# Minibinder edits against a Paracoccaceae regulator of ribonuclease activity B domain

The target was the Regulator of ribonuclease activity B domain-containing protein from Paracoccaceae.

Target sequence: MSDWDYEHQKAVTALTLKQIAEEGDLDEAVEVTLDLEFLPGDGADAEACAKALTSFGYEVEVQEDGMISASIGGVPLTLDGVWTQEERATKIALTRGYTPDGWGFWEP

Starting binder: QRYYGTLRSVIRRLEKIDDPEAKELVEEYKKISASNKEEIKKLIKILKEEFGIVVPPPNIEELENQ

Here is the predicted structure of the unmutated complex.
């Protein structure tokens, strides 16, 4: 938890969203279902992580390879919208031994 | 309908698809050095043109190398 560089990751997310806007046909006001991906580390507790994420409103899947996917709908495709979810889910996941490993969404 | 995502997230999704072409792209990704921007751009173009998957250019390495 204390080792994750939230400032750096927010900057990466902002740049990623800018690049998506330049590449896509997406309306700036669009809302998406955001898929957040997490890798298990040493001591990862999949059940605890999945339960915690579920309690915060995410739809959670524990993958066969040990990864966790957490999805949440109604996310504005903006830095504030995406980062709110990314930051919150990351804090939850890190305390259960999971680290962020990217995100994505289907165009609505 | 297109999928948008970070390169790592997209590669993880491709690994789960039972499609020989998708598996080939995953293996190509594993061979590419993270610093090889031209090969990464080539992969991103293939993902867009052949799979309808939009990956913005990876800037994580540039931010980390600043």

All structures and binding effects described here were computed, and none was measured.

## The first helix, strand and loops

The first candidate was Ser9Ile/Leu63Trp. In the binder's first helix, Ser9 lay against target Gly102 and Trp103, while Leu63, in its fourth helix, grazed target Leu15. Predicted affinity was essentially unchanged, so the starting binder remained the parent sequence. Ile9 touched target Glu37 and Trp103, but Trp63 found no lasting partner, so its extra bulk apparently went unused.

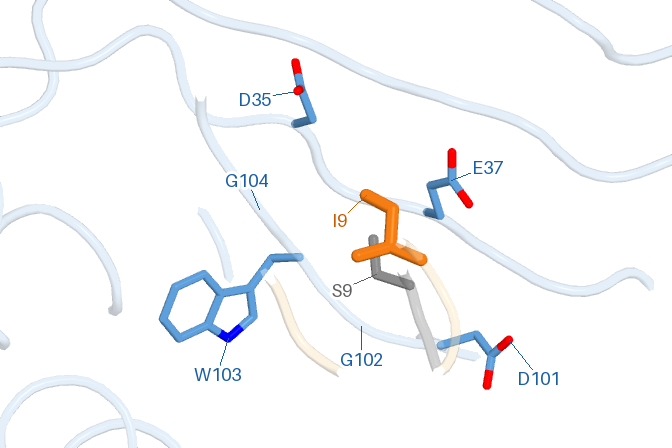
Ser9Ile near target Glu37, Gly102 and Trp103, with the old side chain gray, the new one orange and target residues blue. In every panel, a dashed line is a polar contact in that particular model; only those that persist from model to model count as bonds in the text.

Arg2Ile/Pro56Asp changed two binder loops. Arg2 had hydrogen-bonded to target Glu107 through its backbone, and Pro56 had rested on Thr16, Gln19 and Ile20 of a target helix. The modelled interface deteriorated, and the binder could not be placed reliably. Putting a carboxylate on that partly hydrophobic patch may have been costly, though Ile2 could also have contributed.

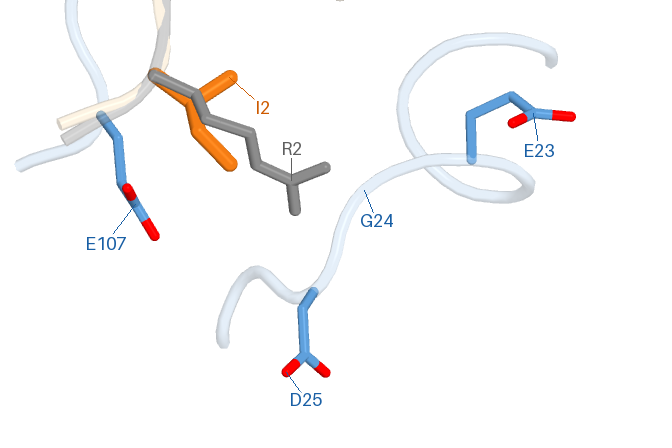
Arg2Ile beside target Glu23, Gly24, Asp25 and Glu107.

Tyr3Arg/Tyr4Arg/Ser9Glu replaced both tyrosines of the binder's first strand, along with Ser9 beside target Gly102 and Trp103. Tyr3 had hydrogen-bonded to target Asp35 and covered Gly104, Phe105 and Trp106. Tyr4 had paired backbones with target Phe105 and touched Ile20, Gly24, Leu26 and Glu107. Predicted affinity was lower, with no dependable binding mode. Three new charges, two replacing aromatic rings, probably suited this surface poorly.

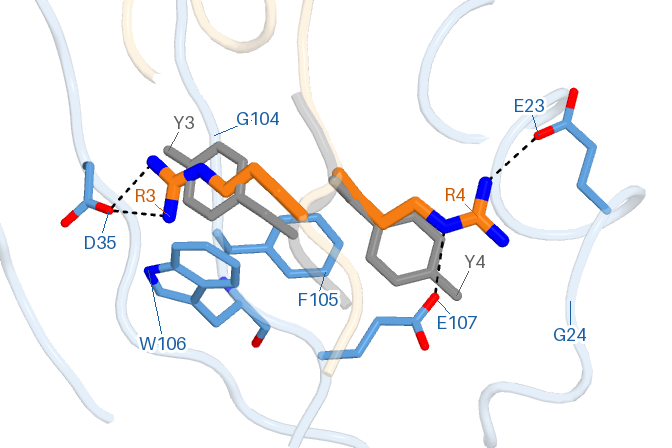
Tyr3Arg and Tyr4Arg near target Asp35, Phe105, Trp106 and Glu107.

In Arg2Leu/Pro56Ile/Pro58Lys, the outgoing residues were Arg2 on target Glu107, Pro56 on the target helix, and Pro58, which had no regular partner. The modelled interface improved, and this became the parent sequence. Leu2 kept the backbone pairing with Glu107. Ile56 bridged target Thr16, Ile20 and Trp103, and Lys58 formed a salt bridge with target Asp101. Both the hydrophobic reach and the charge pair were plausible gains, but the edits were not separated.

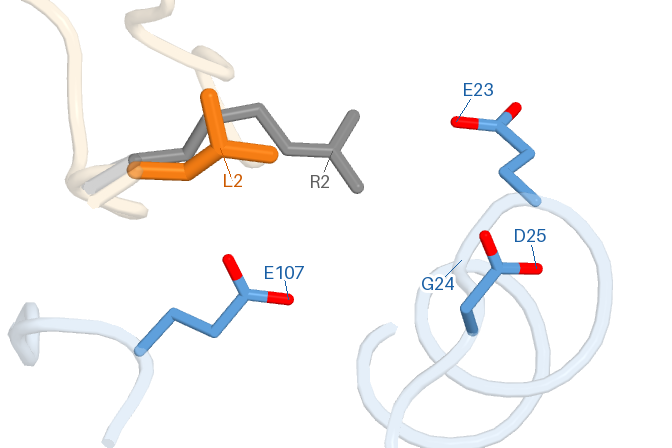
Arg2Leu near target Gly24, Asp25 and Glu107.

## The target helix and the strand pairing

Ile17Leu/Ile60Leu exchanged two isoleucines for their isomer. Binder Ile17 had been out of contact, whereas Ile60, in the fourth helix, had touched target Val12. Predicted affinity rose, and both edits were carried forward. Leu17 stayed clear of the target, Leu60 met target His8, and binder Leu63 now covered Val12. The fourth helix may have seated better, although binder Arg12 also gained a hydrogen bond to target Ser69.

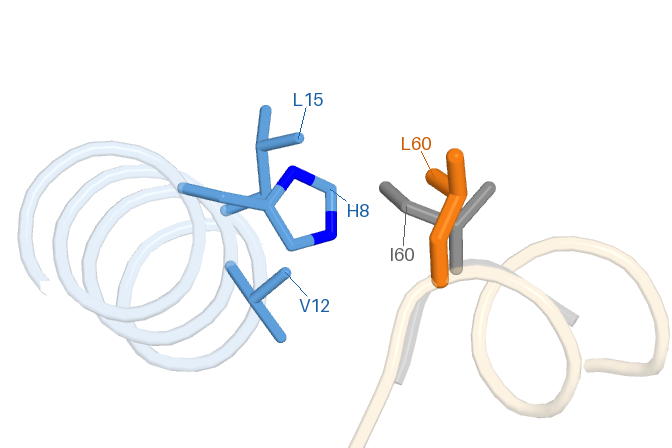
Ile60Leu with target His8, Val12 and Leu15.

Next came Tyr4Val/Lys58Arg. In the parent sequence, Tyr4 touched target Ile20, Leu26 and Phe105, while Lys58 paired with target Asp101 and made a backbone hydrogen bond to target Gln9. The result was lower predicted affinity. Val4 preserved the strand pairing but fell short of Leu26, and Arg58 kept the salt bridge without the Gln9 bond. Valine may have been too small to replace the ring.

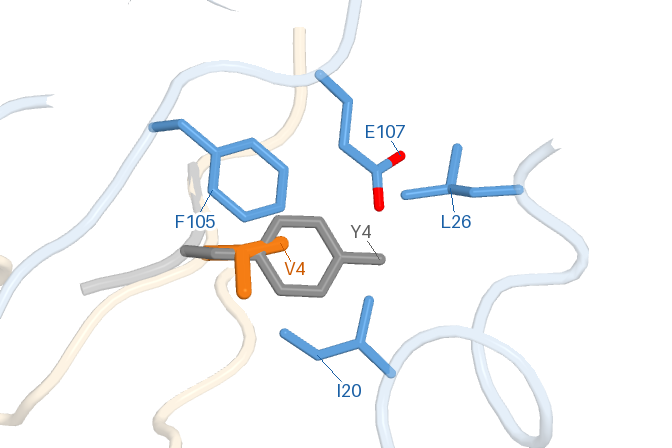
Tyr4Val among target Ile20, Leu26, Phe105 and Glu107.

## The acidic sheet and its edge

Arg12Asn/Pro57Glu altered the first helix and a loop. Binder Arg12 had reached across the target's sheet, forming a salt bridge with Glu37, touching Gln63 and hydrogen-bonding to Ser69. Pro57 had sat on target Thr16. The modelled interface deteriorated sharply. Asn12 managed only a hydrogen bond to Glu37, and Glu57 merely brushed target Gln19. Losing a charge pair and loosening a proline-stiffened loop were both likely costs.

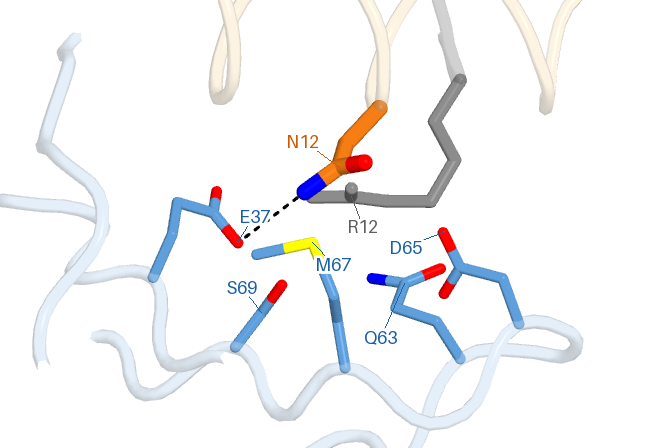
Arg12Asn facing target Glu37, Gln63 and Ser69.

Tyr4Met/Val54Ala removed the ring lying against target Ile20, Leu26 and Phe105 and trimmed a second-strand residue with no target contact. Predicted affinity dropped. Met4 retained Ile20 and Phe105 and touched target Glu107 instead of Leu26, while Ala54 remained uninvolved. A flexible chain may have filled the site less well than tyrosine, or alanine may have weakened the binder's own strand.

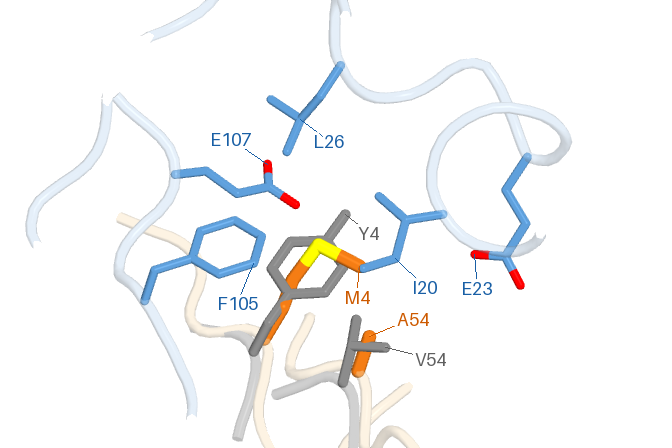
Tyr4Met and Val54Ala, with target Ile20, Leu26, Phe105 and Glu107.

Arg12Ala/Lys16Glu took two positive charges off the first helix. Arg12 had engaged target Glu37, Gln63 and Ser69, and Lys16 had formed a salt bridge with target Glu61 and a hydrogen bond with Gln63. Here the modelled interface deteriorated. Ala12 hardly reached its former partners, and Glu16 sat close to the like charge of Glu61, suggesting that this acidic face preferred basic residues.

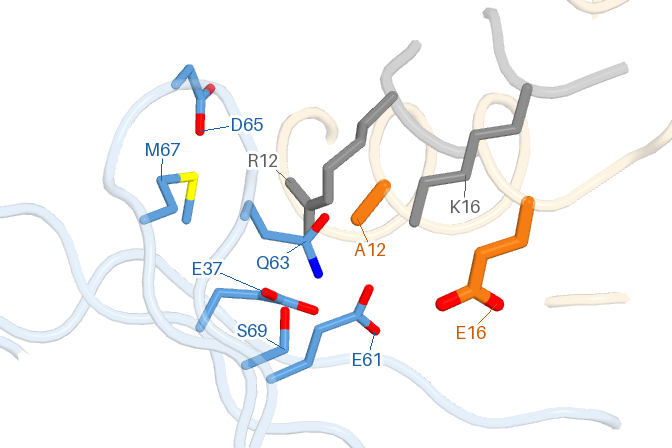
Arg12Ala and Lys16Glu opposite target Glu37, Glu61, Gln63 and Ser69.

Leu2Arg/Tyr4Arg/Arg8Lys affected Leu2 on target Glu107, Tyr4 on target Ile20, Leu26 and Phe105, and first-helix Arg8, which touched target Met67 and paired with Asp101. Predicted affinity came out lower. Arg2 formed a salt bridge with target Asp25, and Arg4 did so with target Glu23, Asp25 and Glu107, but Lys8 lost Asp101 and binder Ile56 left target Ile20. Exposed charge pairs compete with water and probably could not repay those losses.

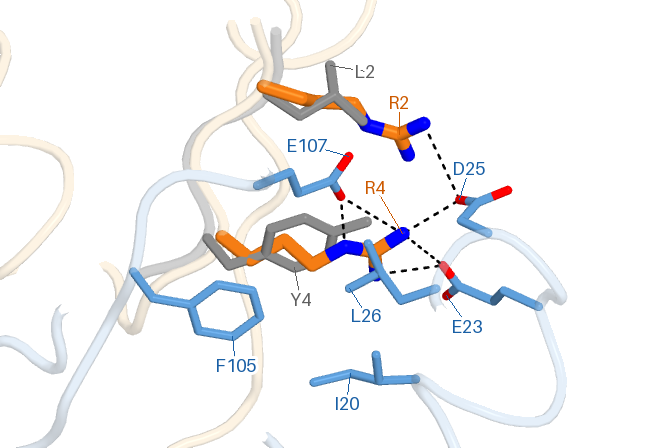
Leu2Arg and Tyr4Arg near target Glu23, Asp25, Phe105 and Glu107.

With Arg12Asn/Lys58Leu/Leu60Phe, the contacts at stake were Arg12's with target Glu37, Gln63 and Ser69, Lys58's with target Gln9 and Asp101, and Leu60's with target His8. The modelled interface deteriorated. Phe60 spread over target His8, Ala11, Val12 and Leu15, but Asn12 only hydrogen-bonded to Glu37 and Leu58 only touched Asp101. The lost salt bridges may have masked any benefit from phenylalanine.

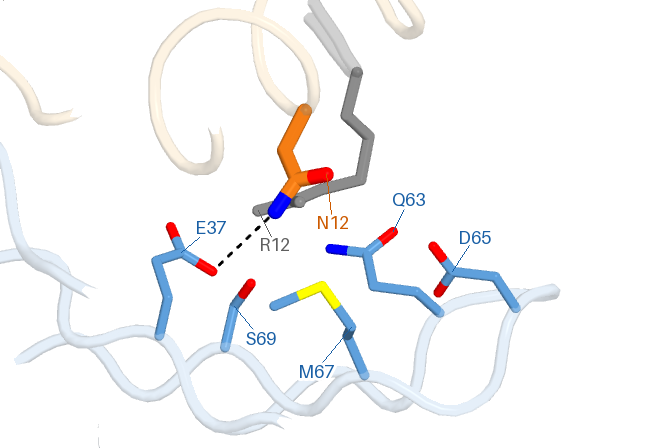
Arg12Asn with target Glu37, Gln63, Met67 and Ser69.

Arg13Lys/Lys48Met swapped the first-helix arginine paired with target Asp35 and a third-helix lysine that had no stable contact in the parent sequence. Predicted affinity fell. Lys13 kept the salt bridge and Met48 stayed off the target, so the contacts at the edited positions did not explain the decline.

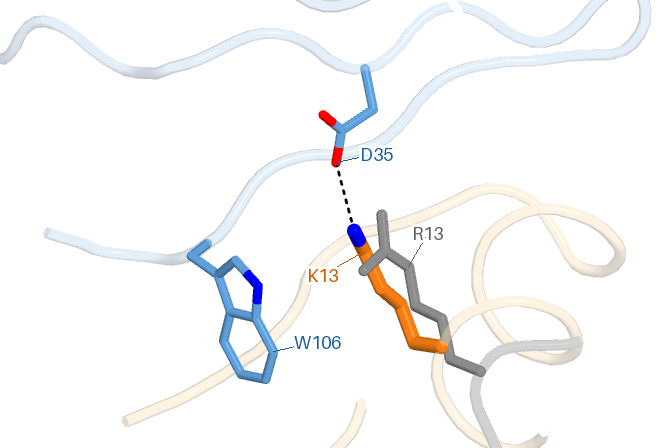
Arg13Lys beside target Asp35 and Trp106.

## The strand tyrosines and the loop on the target helix

Tyr4Arg/Pro57Asn replaced the tyrosine on target Ile20, Leu26 and Phe105 and the proline on target Thr16. Predicted affinity was much lower. Arg4 kept the Phe105 pairing and made salt bridges with target Glu23 and Glu107, but gave up Ile20 and Leu26. Asn57 only skimmed Thr16. Both candidates that removed Pro57 suffered large declines, hinting that its ring shaped the loop, though neither isolated it.

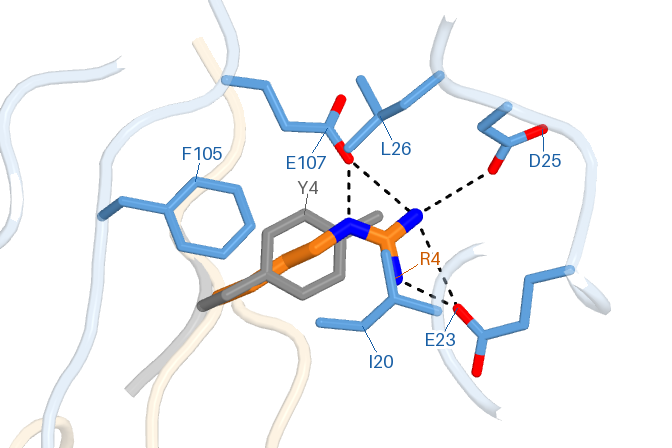
Tyr4Arg near target Ile20, Glu23, Phe105 and Glu107.

Tyr3Lys/Lys48Tyr/Ile56Ala changed Tyr3, which engaged target Asp35 and Gly104 through Trp106, the noncontacting Lys48, and Ile56, which spanned target Thr16, Ile20 and Trp103. The modelled interface deteriorated severely, and the binder shifted. Lys3 retained only Trp106, and neither Tyr48 nor Ala56 held the target. Binder Tyr4 now touched Thr16 and Trp103, perhaps occupying space that isoleucine had vacated.

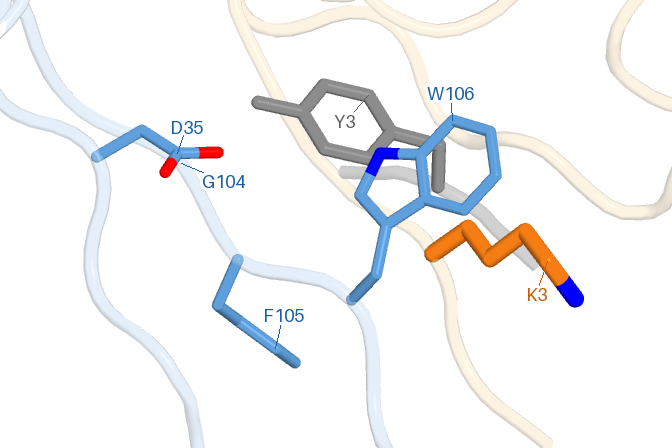
Tyr3Lys with target Asp35, Gly104, Phe105 and Trp106.

Tyr3Val/Lys48Asn again changed the tyrosine linking target Asp35 to the Gly104–Trp106 strand, together with the unengaged Lys48. Predicted affinity fell steeply. Val3 touched only target Trp106, and Asn48 made no lasting contact. Valine suits strands but offers neither a broad ring nor a hydroxyl, making position 3 the likelier cause.

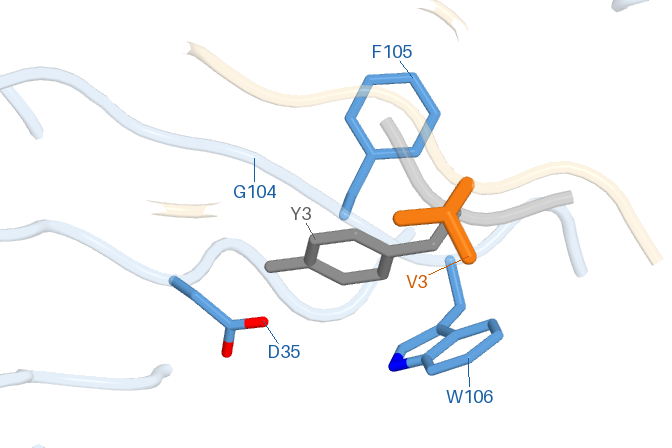
Tyr3Val near target Asp35, Phe105 and Trp106.

Leu2Arg/Ile56Pro/Lys58Pro restored three starting residues. Leu2 had lain on target Glu107, Ile56 on target Thr16, Ile20 and Trp103, and Lys58 against target Gln9 and Asp101. A large deterioration of the modelled interface followed. Arg2 kept its backbone bonds, but Pro56 missed Trp103 and Pro58 could not pair with Asp101. Binder Leu60 and Leu63 also lost target His8 and Val12, suggesting that the loop helped position the fourth helix.

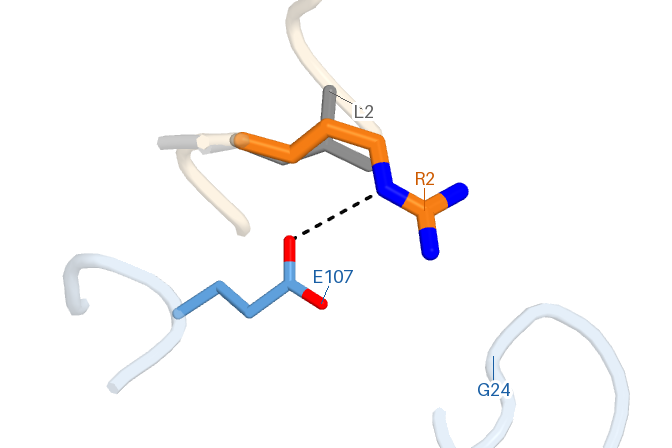
Leu2Arg beside target Gly24 and Glu107.

Arg12Ser/Ile56Tyr shortened the side chain serving target Glu37, Gln63 and Ser69 and enlarged the one between target Thr16, Ile20 and Trp103. Predicted affinity was far lower, and no trustworthy placement emerged. Serine could not supply the charge pair and tyrosine may have been too bulky, but without a reliable structure both explanations remained guesses.

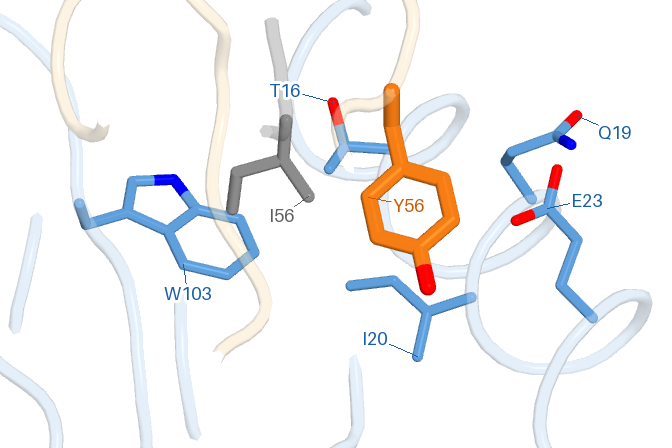
Ile56Tyr near target Thr16, Gln19, Ile20 and Trp103.

## The binder's N-terminus

Leu2Phe/Ile53Leu changed the residue that rested on target Glu107 and paired with its backbone, plus a second-strand residue away from the target. The modelled interface improved greatly, making this the parent sequence. Phe2 kept the same contacts, Leu53 made none, and binder Pro57 gained a backbone hydrogen bond to target Thr16. The ring may have covered Glu107 better, or Leu53 may have adjusted the following loop, but the contacts hardly accounted for so large a gain.

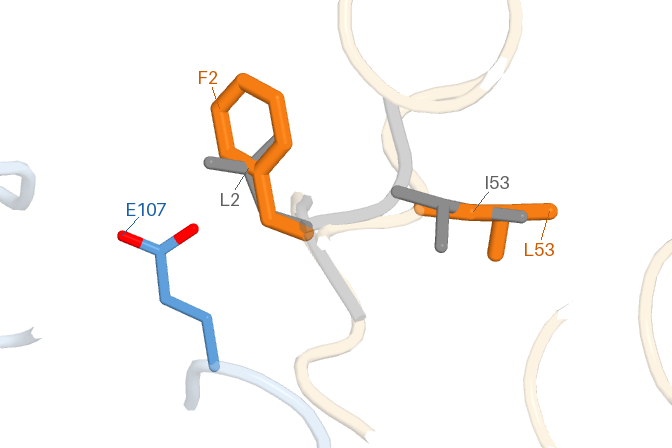
Leu2Phe and Ile53Leu, with target Glu107.

Phe2Val/Tyr3His replaced the phenylalanine on target Glu107 and the tyrosine on target Asp35 and Gly104 through Trp106. Predicted affinity dropped drastically. The binder adopted a different pose, in which neither Val2 nor His3 held the target. Shrinking both neighbours probably removed too much of the strand's anchorage.

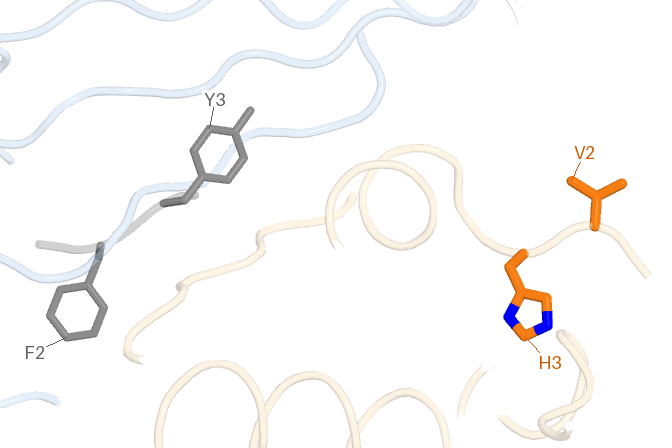
Phe2Val and Tyr3His, with the old binder laid onto the new pose and no target residue close enough to draw.

## What the target wants from a binder

The best design carried Arg2Phe/Ile17Leu/Ile53Leu/Pro56Ile/Pro58Lys/Ile60Leu. Its interface was confidently modelled, and its predicted affinity was much higher than the starting binder's.

Best design: QFYYGTLRSVIRRLEKLDDPEAKELVEEYKKISASNKEEIKKLIKILKEEFGLVVIPKNLEELENQ

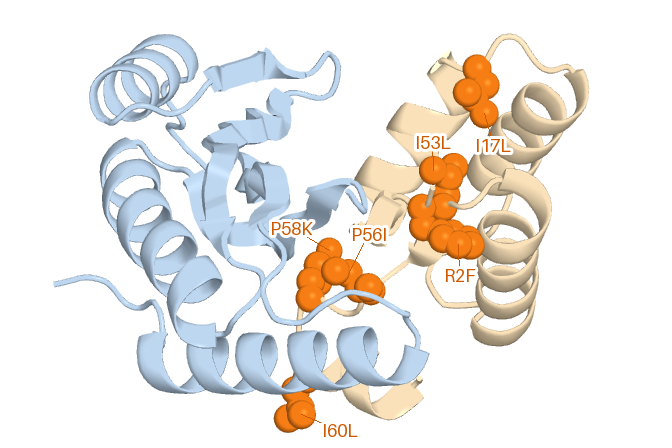
The final complex, with the target pale blue, the binder pale orange and side chains differing from the start as orange spheres.

Every candidate combined edits, so preferences at single positions were inferred. The predictions favored a binder strand paired with the target's backbone at Phe105 and Glu107, carrying Phe2, Tyr3 and Tyr4. Tyr3 supplied both a hydrogen bond to target Asp35 and a ring over Gly104 through Trp106, while Tyr4 covered target Ile20 and Phe105.

Facing the acidic sheet, the predictions favored long basic side chains, chiefly binder Arg12 for target Glu37 and Arg13 for target Asp35. In the loop, they favored a medium-sized hydrophobic residue, Ile56, between target Thr16, Ile20 and Trp103, followed by Pro57 on Thr16 and Lys58 paired with target Asp101. Binder Leu60 and Leu63 covered target His8, Val12 and Leu15.

The changes to avoid, according to these predictions, were replacing either strand tyrosine, even to gain salt bridges, shortening Arg12, removing Pro57, placing an acid opposite target Glu61, and putting a charged, tiny or bulky residue at binder position 56.